Designing a nanobody against a DnaA helix-turn-helix protein

The surface this nanobody covers is a largely helical face of a DnaA helix-turn-helix protein from Pedobacter, where aromatic and aliphatic side chains lie beside charged ones. All structures and binding outcomes here are predicted, and none is measured.

Target sequence: MKNIKEYKSIKTYTADLQLSRLELITDFVVYEYKIDRAELFSRTRKRVISEARRKIAFLGRMFYNISGDIIAKYLHVNNEWICQLIYTAWDYVSVDKEYYEEIQKLMVKLQMYHNVTLKPLI

Starting nanobody: EVQLVESGGGLVQAGGSLRLSCAASGFSLSTAATYWYRQAPGKEREWVAAISRGGRTGYADSVKGRFTISRDNSKNTVYLQMNSLKPEDTAVYYCNVIELDSDFILTNYWGQGTQVTVSS

A model of the two together, with the target as the first chain:
Amino acid sequence: MKNIKEYKSIKTYTADLQLSRLELITDFVVYEYKIDRAELFSRTRKRVISEARRKIAFLGRMFYNISGDIIAKYLHVNNEWICQLIYTAWDYVSVDKEYYEEIQKLMVKLQMYHNVTLKPLI
Amino acid sequence: EVQLVESGGGLVQAGGSLRLSCAASGFSLSTAATYWYRQAPGKEREWVAAISRGGRTGYADSVKGRFTISRDNSKNTVYLQMNSLKPEDTAVYYCNVIELDSDFILTNYWGQGTQVTVSS
């Protein structure tokens, strides 16, 4: 079981540090998938933008332990939707080798700046 | 206490079928991703099939079209239907469950395995 103490120690993160990490994740996702950064924060429901939001939320919550509340405010969505984005990404990662490998690739790039390791799911 | 119990293994002739079961107690499989892995003697453990929390499925190339993973939430059980079995499918089959809780913390569970032997 993942240690609750690690979750609590991340509570000492300032909101500014968490937002800075979200910006880093966002930069990598925007570059990798060649999307319009401004659309991430709009109300658009374009599939490519929705998928990008999902990856940002998943990486932020699962690997940088950024609070769901901060991610929700960052992406201009409610907390319930953030949970749904994360669960949907989890579904894809659980069964889709290509999706899993995409997440791993993003994590490798991000890991150069942080000591975070994606746990093998398959 | 969480338990995963695999069953349904045995000896079968090539071309035959078996249905493996992974029954869980102590938590609901509807909130988890479930995987089947197998390990043949002298080989590394390899992924066979998966069913996600939301019901999506995935398969290793070596078993696509022959194996089907499914989940019955009323029985809290995941199944692996194995058809057109080949001698190279001989292995111990393991159920692996990864639960993601409401705080997004992962918990990993393994069964003890069930032997499948396919004779030529």

Numbering runs sequentially along each chain, without an antibody numbering scheme. At the start, the binder's CDR3 loop covers target R61, M62, C83, I86, Y87 and W90, while CDR1 and CDR2 meet the stretch from Y87 to V95. Each trial alters the working design, the best so far, and is compared with it.

Trial 1. The binder's CDR3 changes from L to G at position 100, where leucine rests against target M62, Y87 and W90. The predicted effect is strongly negative. No reliable binding arrangement emerges, probably because glycine leaves this hydrophobic patch unfilled and loosens the loop.

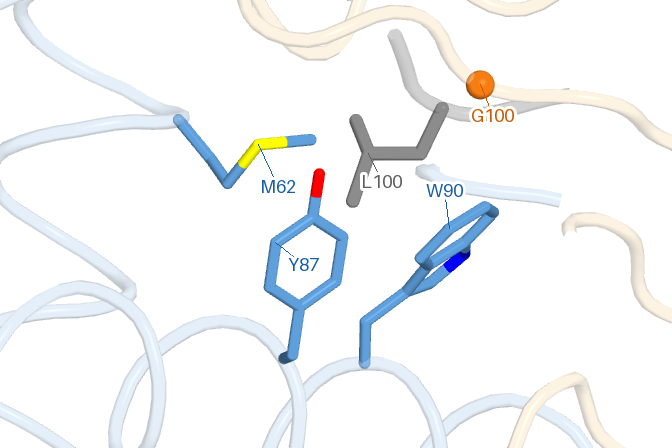
L to G at position 100 beside target M62, Y87 and W90, with the old side chain gray, the new one orange and target residues blue. Only one of the repeated predictions is pictured each time, with dashes for its possible hydrogen bonds; the text goes by what most predictions agree on, which may be fewer bonds.

Trial 2. The substitution is I to M at position 105, a CDR3 residue with no lasting target contact. The design ranks about level, so isoleucine stays. Methionine only grazes target K119, apparently too lightly to matter.

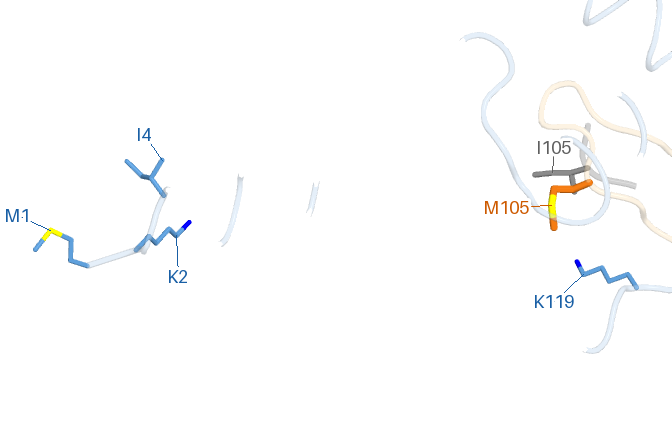
I to M at position 105, with target M1, K2, I4 and K119.

Trial 3. The same unengaged isoleucine changes from I to K at position 105. The ranking is essentially unchanged. Lysine finds no partner either, and binder A33 loses its contact with target W90. The position seems exposed enough to tolerate a charge.

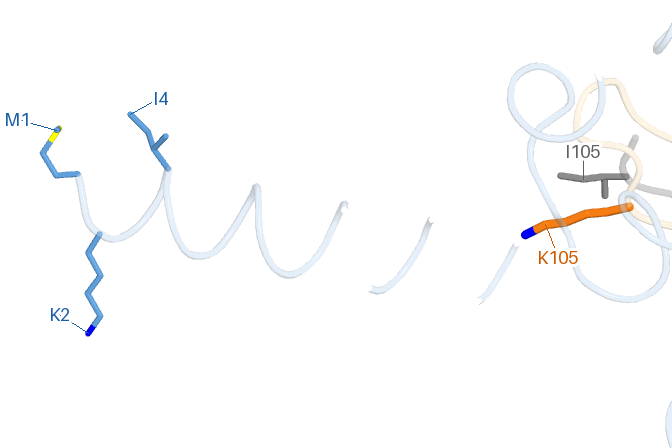
I to K at position 105, with target M1, K2 and I4.

Trial 4. In CDR2, T to S at position 57 replaces a threonine that brushes target V95. The predicted effect is neutral. Serine keeps that light touch, suggesting that threonine's methyl group adds little, although binder Y35 loses its hydrogen bond to the backbone of target S94.

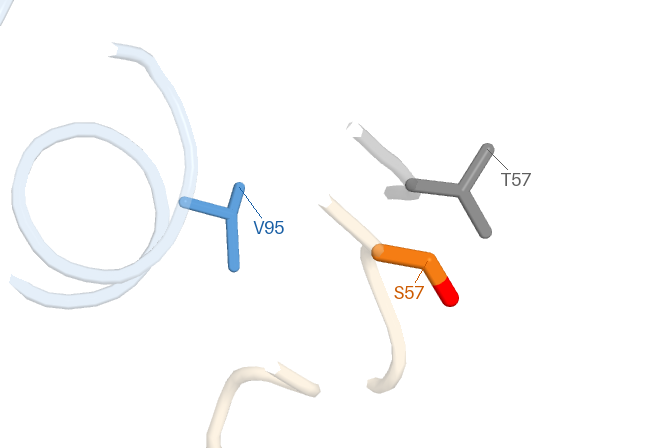
T to S at position 57, with target V95.

Trial 5. The substitution is G to R at position 54, a CDR2 glycine whose backbone hydrogen-bonds to target D91. It ranks about the same and is not kept. Arginine preserves that bond, lies against target T88 and D91, and hydrogen-bonds to T88. Binder R56 also gains a salt bridge to D91, and binder L106 reaches target L121. These gains may only offset the loss of glycine's flexibility.

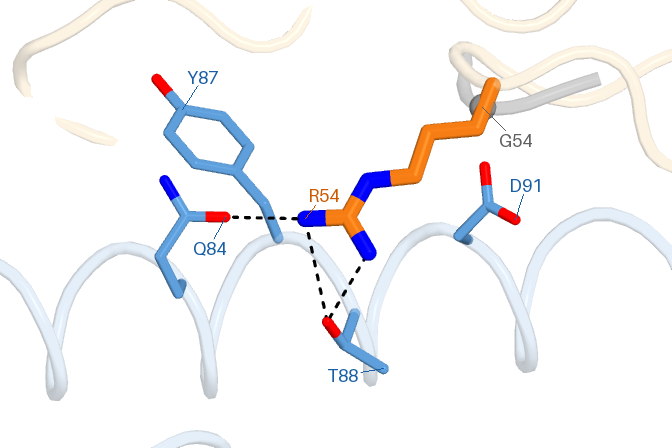
G to R at position 54, with target Q84, Y87, T88 and D91.

Trial 6. L to R at position 100 replaces the leucine lying among target M62, Y87 and W90. The design ranks far lower, and the complex cannot be modelled with confidence. Since glycine fares similarly, the site probably needs nonpolar bulk, which a long, charged side chain supplies poorly.

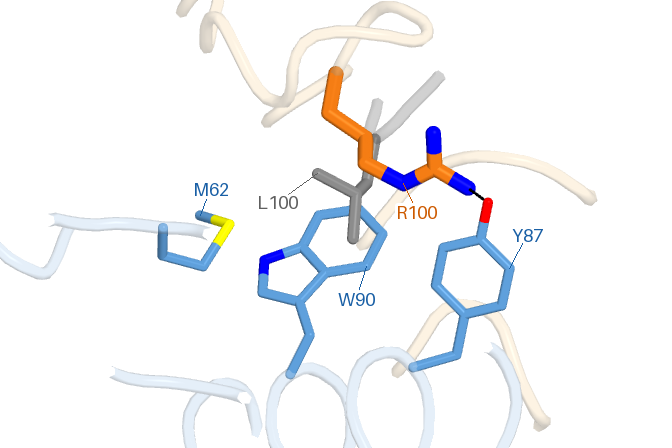
L to R at position 100, with target M62, Y87 and W90.

Trial 7. In CDR3, L to S at position 106 replaces a leucine that contacts target M62 and W90. The predicted effect is positive, and this becomes the working design. Serine makes no persistent target contact here, so the contacts do not explain the gain. A polar residue may suit this part of the loop better.

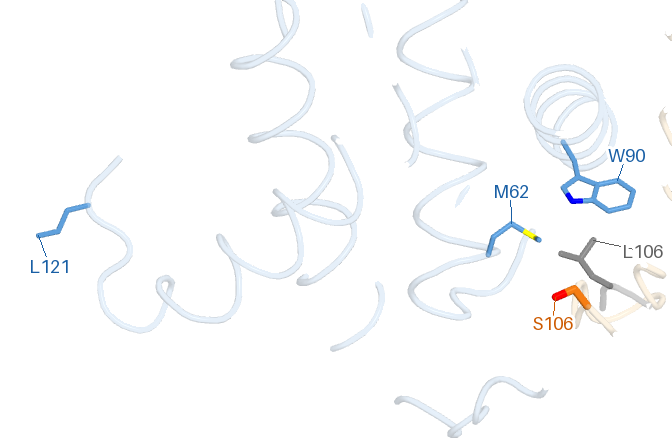
L to S at position 106, with target M62, W90 and L121.

Trial 8. That serine, so far without a steady partner, changes from S to H at position 106. The two designs rank alike, and serine stays. Histidine lies against target W90, K119 and I122 and hydrogen-bonds to the backbone of P120 and L121. A larger polar residue appears to fit, but its extra contacts bring no predicted advantage.

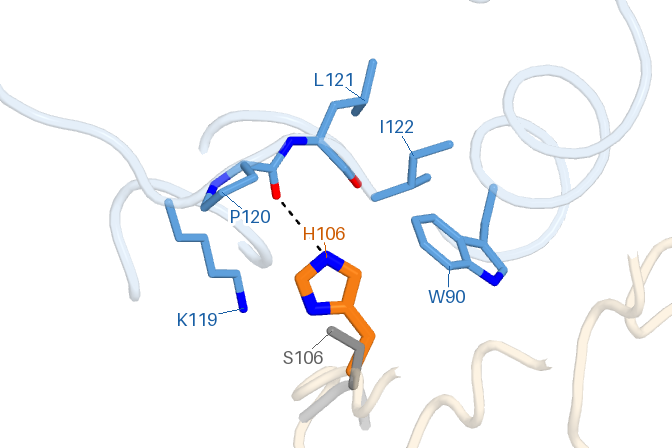
S to H at position 106, with the old binder laid onto the new pose and target W90, K119, P120, L121 and I122 drawn.

Trial 9. Two substitutions come together: T to L at position 57, which brushes target V95, and N to L at position 96, at the base of CDR3 and out of regular contact with the target. The pair ranks higher, and both are carried forward. L57 still only skims V95, while L96 grazes target I122. Binder Y35 gains contact with I122 and binder F104 with target C83, while binder A50 eases away from V95. The target's C-terminal end may settle better against a more hydrophobic surface, but neither substitution can be credited alone.

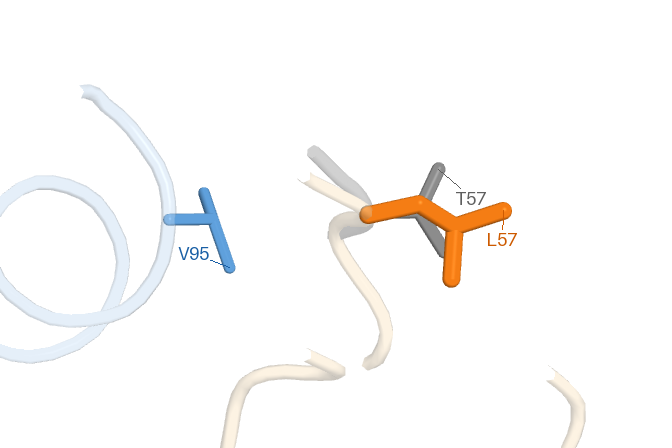
T to L at position 57, with target V95.

Trial 10. In CDR2, A to S at position 50 replaces an alanine in faint contact with target S94 and V95. This ranks better and joins the working design. Serine hydrogen-bonds to the backbone of S94, so the likely benefit is a polar anchor that needs very little extra room.

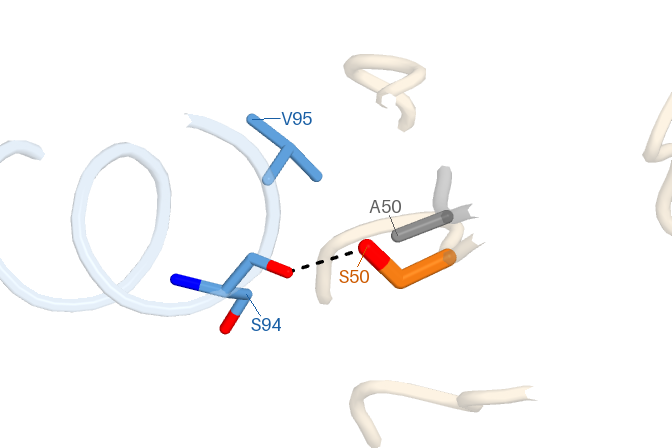
A to S at position 50, with target S94 and V95.

Trial 11. The substitution is N to R at position 108, a CDR3 residue that just reaches target I122. The predicted effect is negligible, and asparagine remains. Arginine lies along I122 and hydrogen-bonds to its backbone, but a bond to a potentially mobile chain end may be worth little.

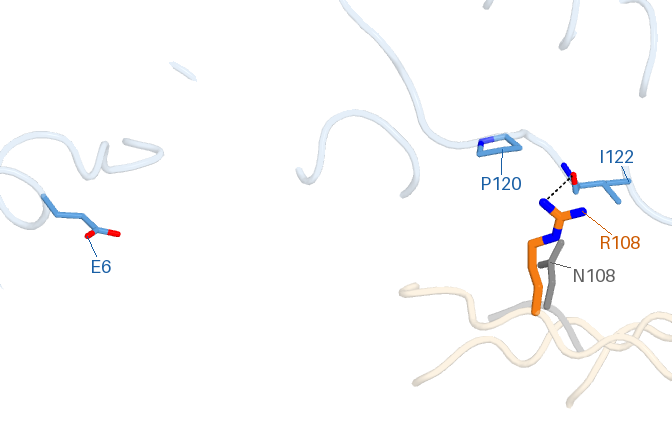
N to R at position 108, with target E6, P120 and I122.

Trial 12. R to V at position 53 replaces the CDR2 arginine resting on target Y87. The design ranks much worse. Valine loses Y87 and only brushes target W90 and D91. Arginine's long chain and flat, charged tip suit an aromatic ring, and valine is probably too short to take over that role.

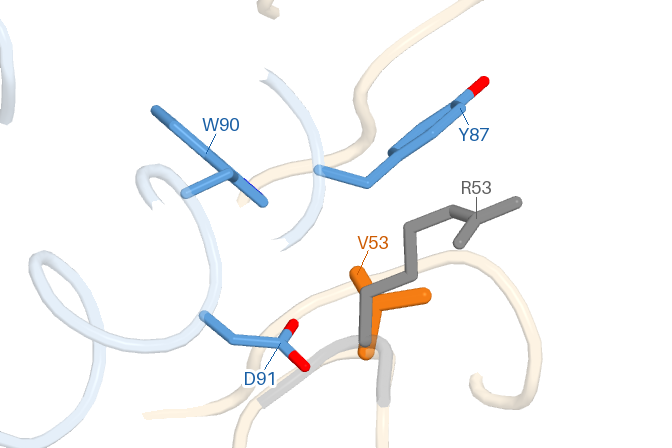
R to V at position 53, with target Y87, W90 and D91.

Trial 13. The substitution is I to V at position 105, where isoleucine now grazes target I10 and K119. The ranking hardly moves, so isoleucine stays. Valine gives up those faint contacts, which, as with methionine and lysine, suggests that this side chain contributes little.

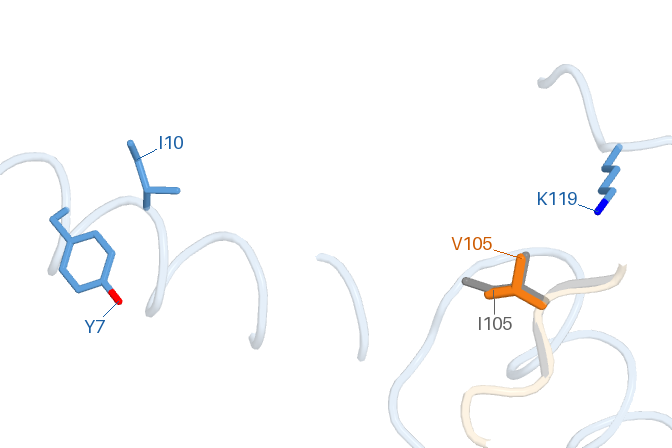
I to V at position 105, with target Y7, I10 and K119.

Trial 14. In CDR3, I to L at position 98 alters a side chain seated against target W90 and I122. The predicted effect is negative. Leucine touches the same residues, so the contacts give no explanation. Isoleucine's branching near the backbone may fit the space or support the loop better.

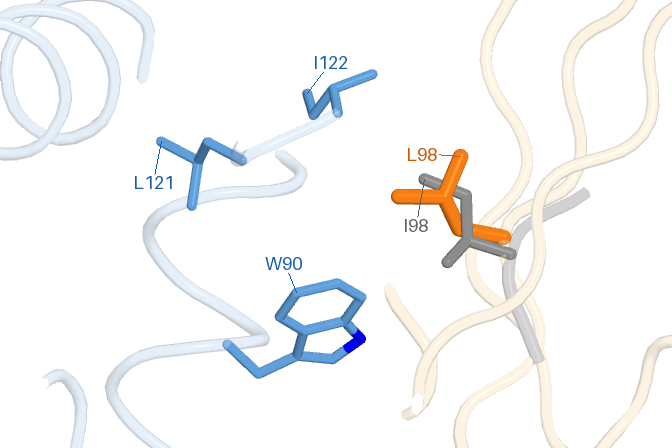
I to L at position 98, with target W90, L121 and I122.

Trial 15. G to L at position 54 replaces the glycine whose backbone bonds to target D91. The design ranks lower. The bond survives, and leucine presses against D91. Because arginine was tolerated in an earlier design, bulk alone is an unlikely cause. More plausibly, leucine crowds a charged group without offering any polar interaction in return.

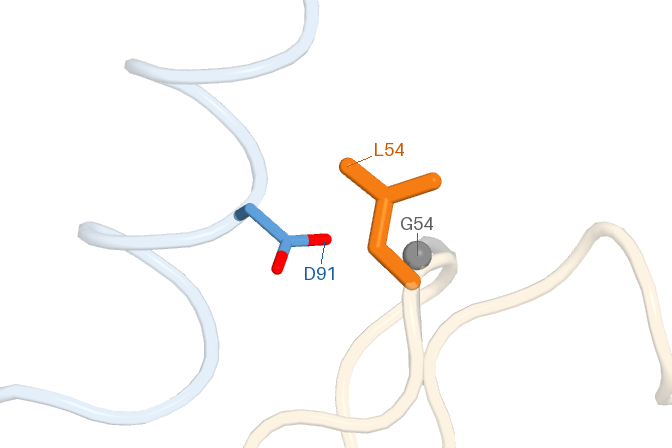
G to L at position 54, with target D91.

Trial 16. The substitution is N to Y at position 108, where asparagine lightly touches target I122. It ranks on a par with the working design and is not adopted. Tyrosine contacts target Y7 and I122, and its backbone hydrogen-bonds to that of target K5. Binder A33 and R53 gain contact with target W90, and the backbone of binder F104 bonds to target K119. However, binder L100, D103 and F104 lose their links to target Y87, R61 and C83, respectively, so gains and losses may cancel.

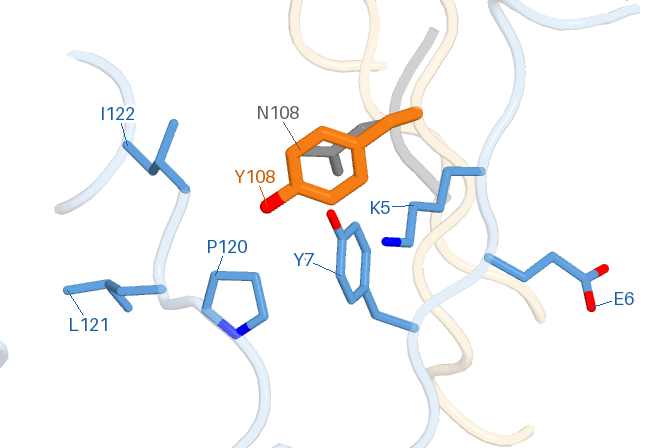
N to Y at position 108, with target K5, E6, Y7, P120, L121 and I122.

Trial 17. S to V at position 50 replaces the serine bonded to the backbone of target S94. The result ranks worse. Valine contacts target V95 but cannot make serine's hydrogen bond. Binder Y35 also loses target I122, and binder S106 loses a hydrogen bond it had by now formed to target K119. With serine ahead of both alanine and valine, a small hydroxyl-bearing residue seems the best fit.

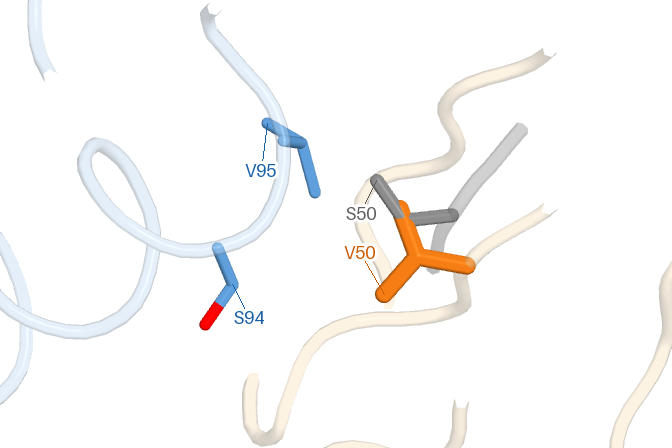
S to V at position 50, with target S94 and V95.

The best design overall comes from trial 10 and carries S50, L57, L96 and S106. It ranks far higher than the start, and its interface is predicted with confidence.

Final nanobody: EVQLVESGGGLVQAGGSLRLSCAASGFSLSTAATYWYRQAPGKEREWVASISRGGRLGYADSVKGRFTISRDNSKNTVYLQMNSLKPEDTAVYYCLVIELDSDFISTNYWGQGTQVTVSS

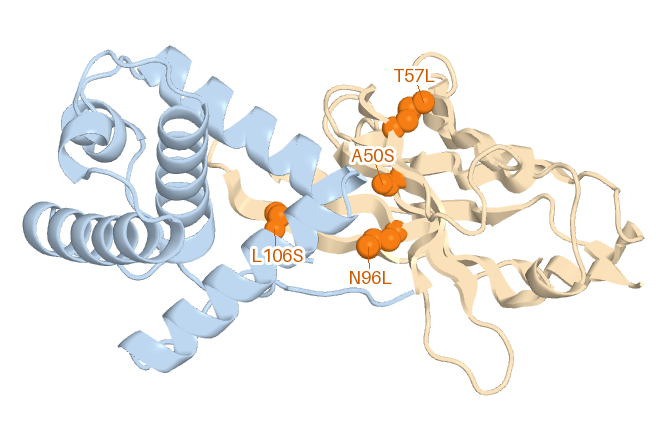
The final complex, with the target pale blue, the binder pale orange and the side chains that differ from the start as orange spheres.

Against this target, the predictions favor a hydrophobic core over M62, Y87 and W90, supplied by binder L100 and flanked by I98 on target W90 and I122. Binder R53 supplies a long side chain against target Y87. Binder F104 covers target R61, C83, I86 and Y87, and the backbone of binder D103 bonds to R61, though neither position was varied.

Around that core, they favor polar partners: binder S52, R56 and the G54 backbone for target D91, and binder Y35 and S50 for target S94. Position 106 does best with a polar residue, and the leucines at 57 and 96 are supported only as a pair. Positions 105 and 108 tolerate variety without predicted gain. The predictions argue against glycine or arginine at binder position 100, valine at 50 or 53, and leucine at 54 or 98.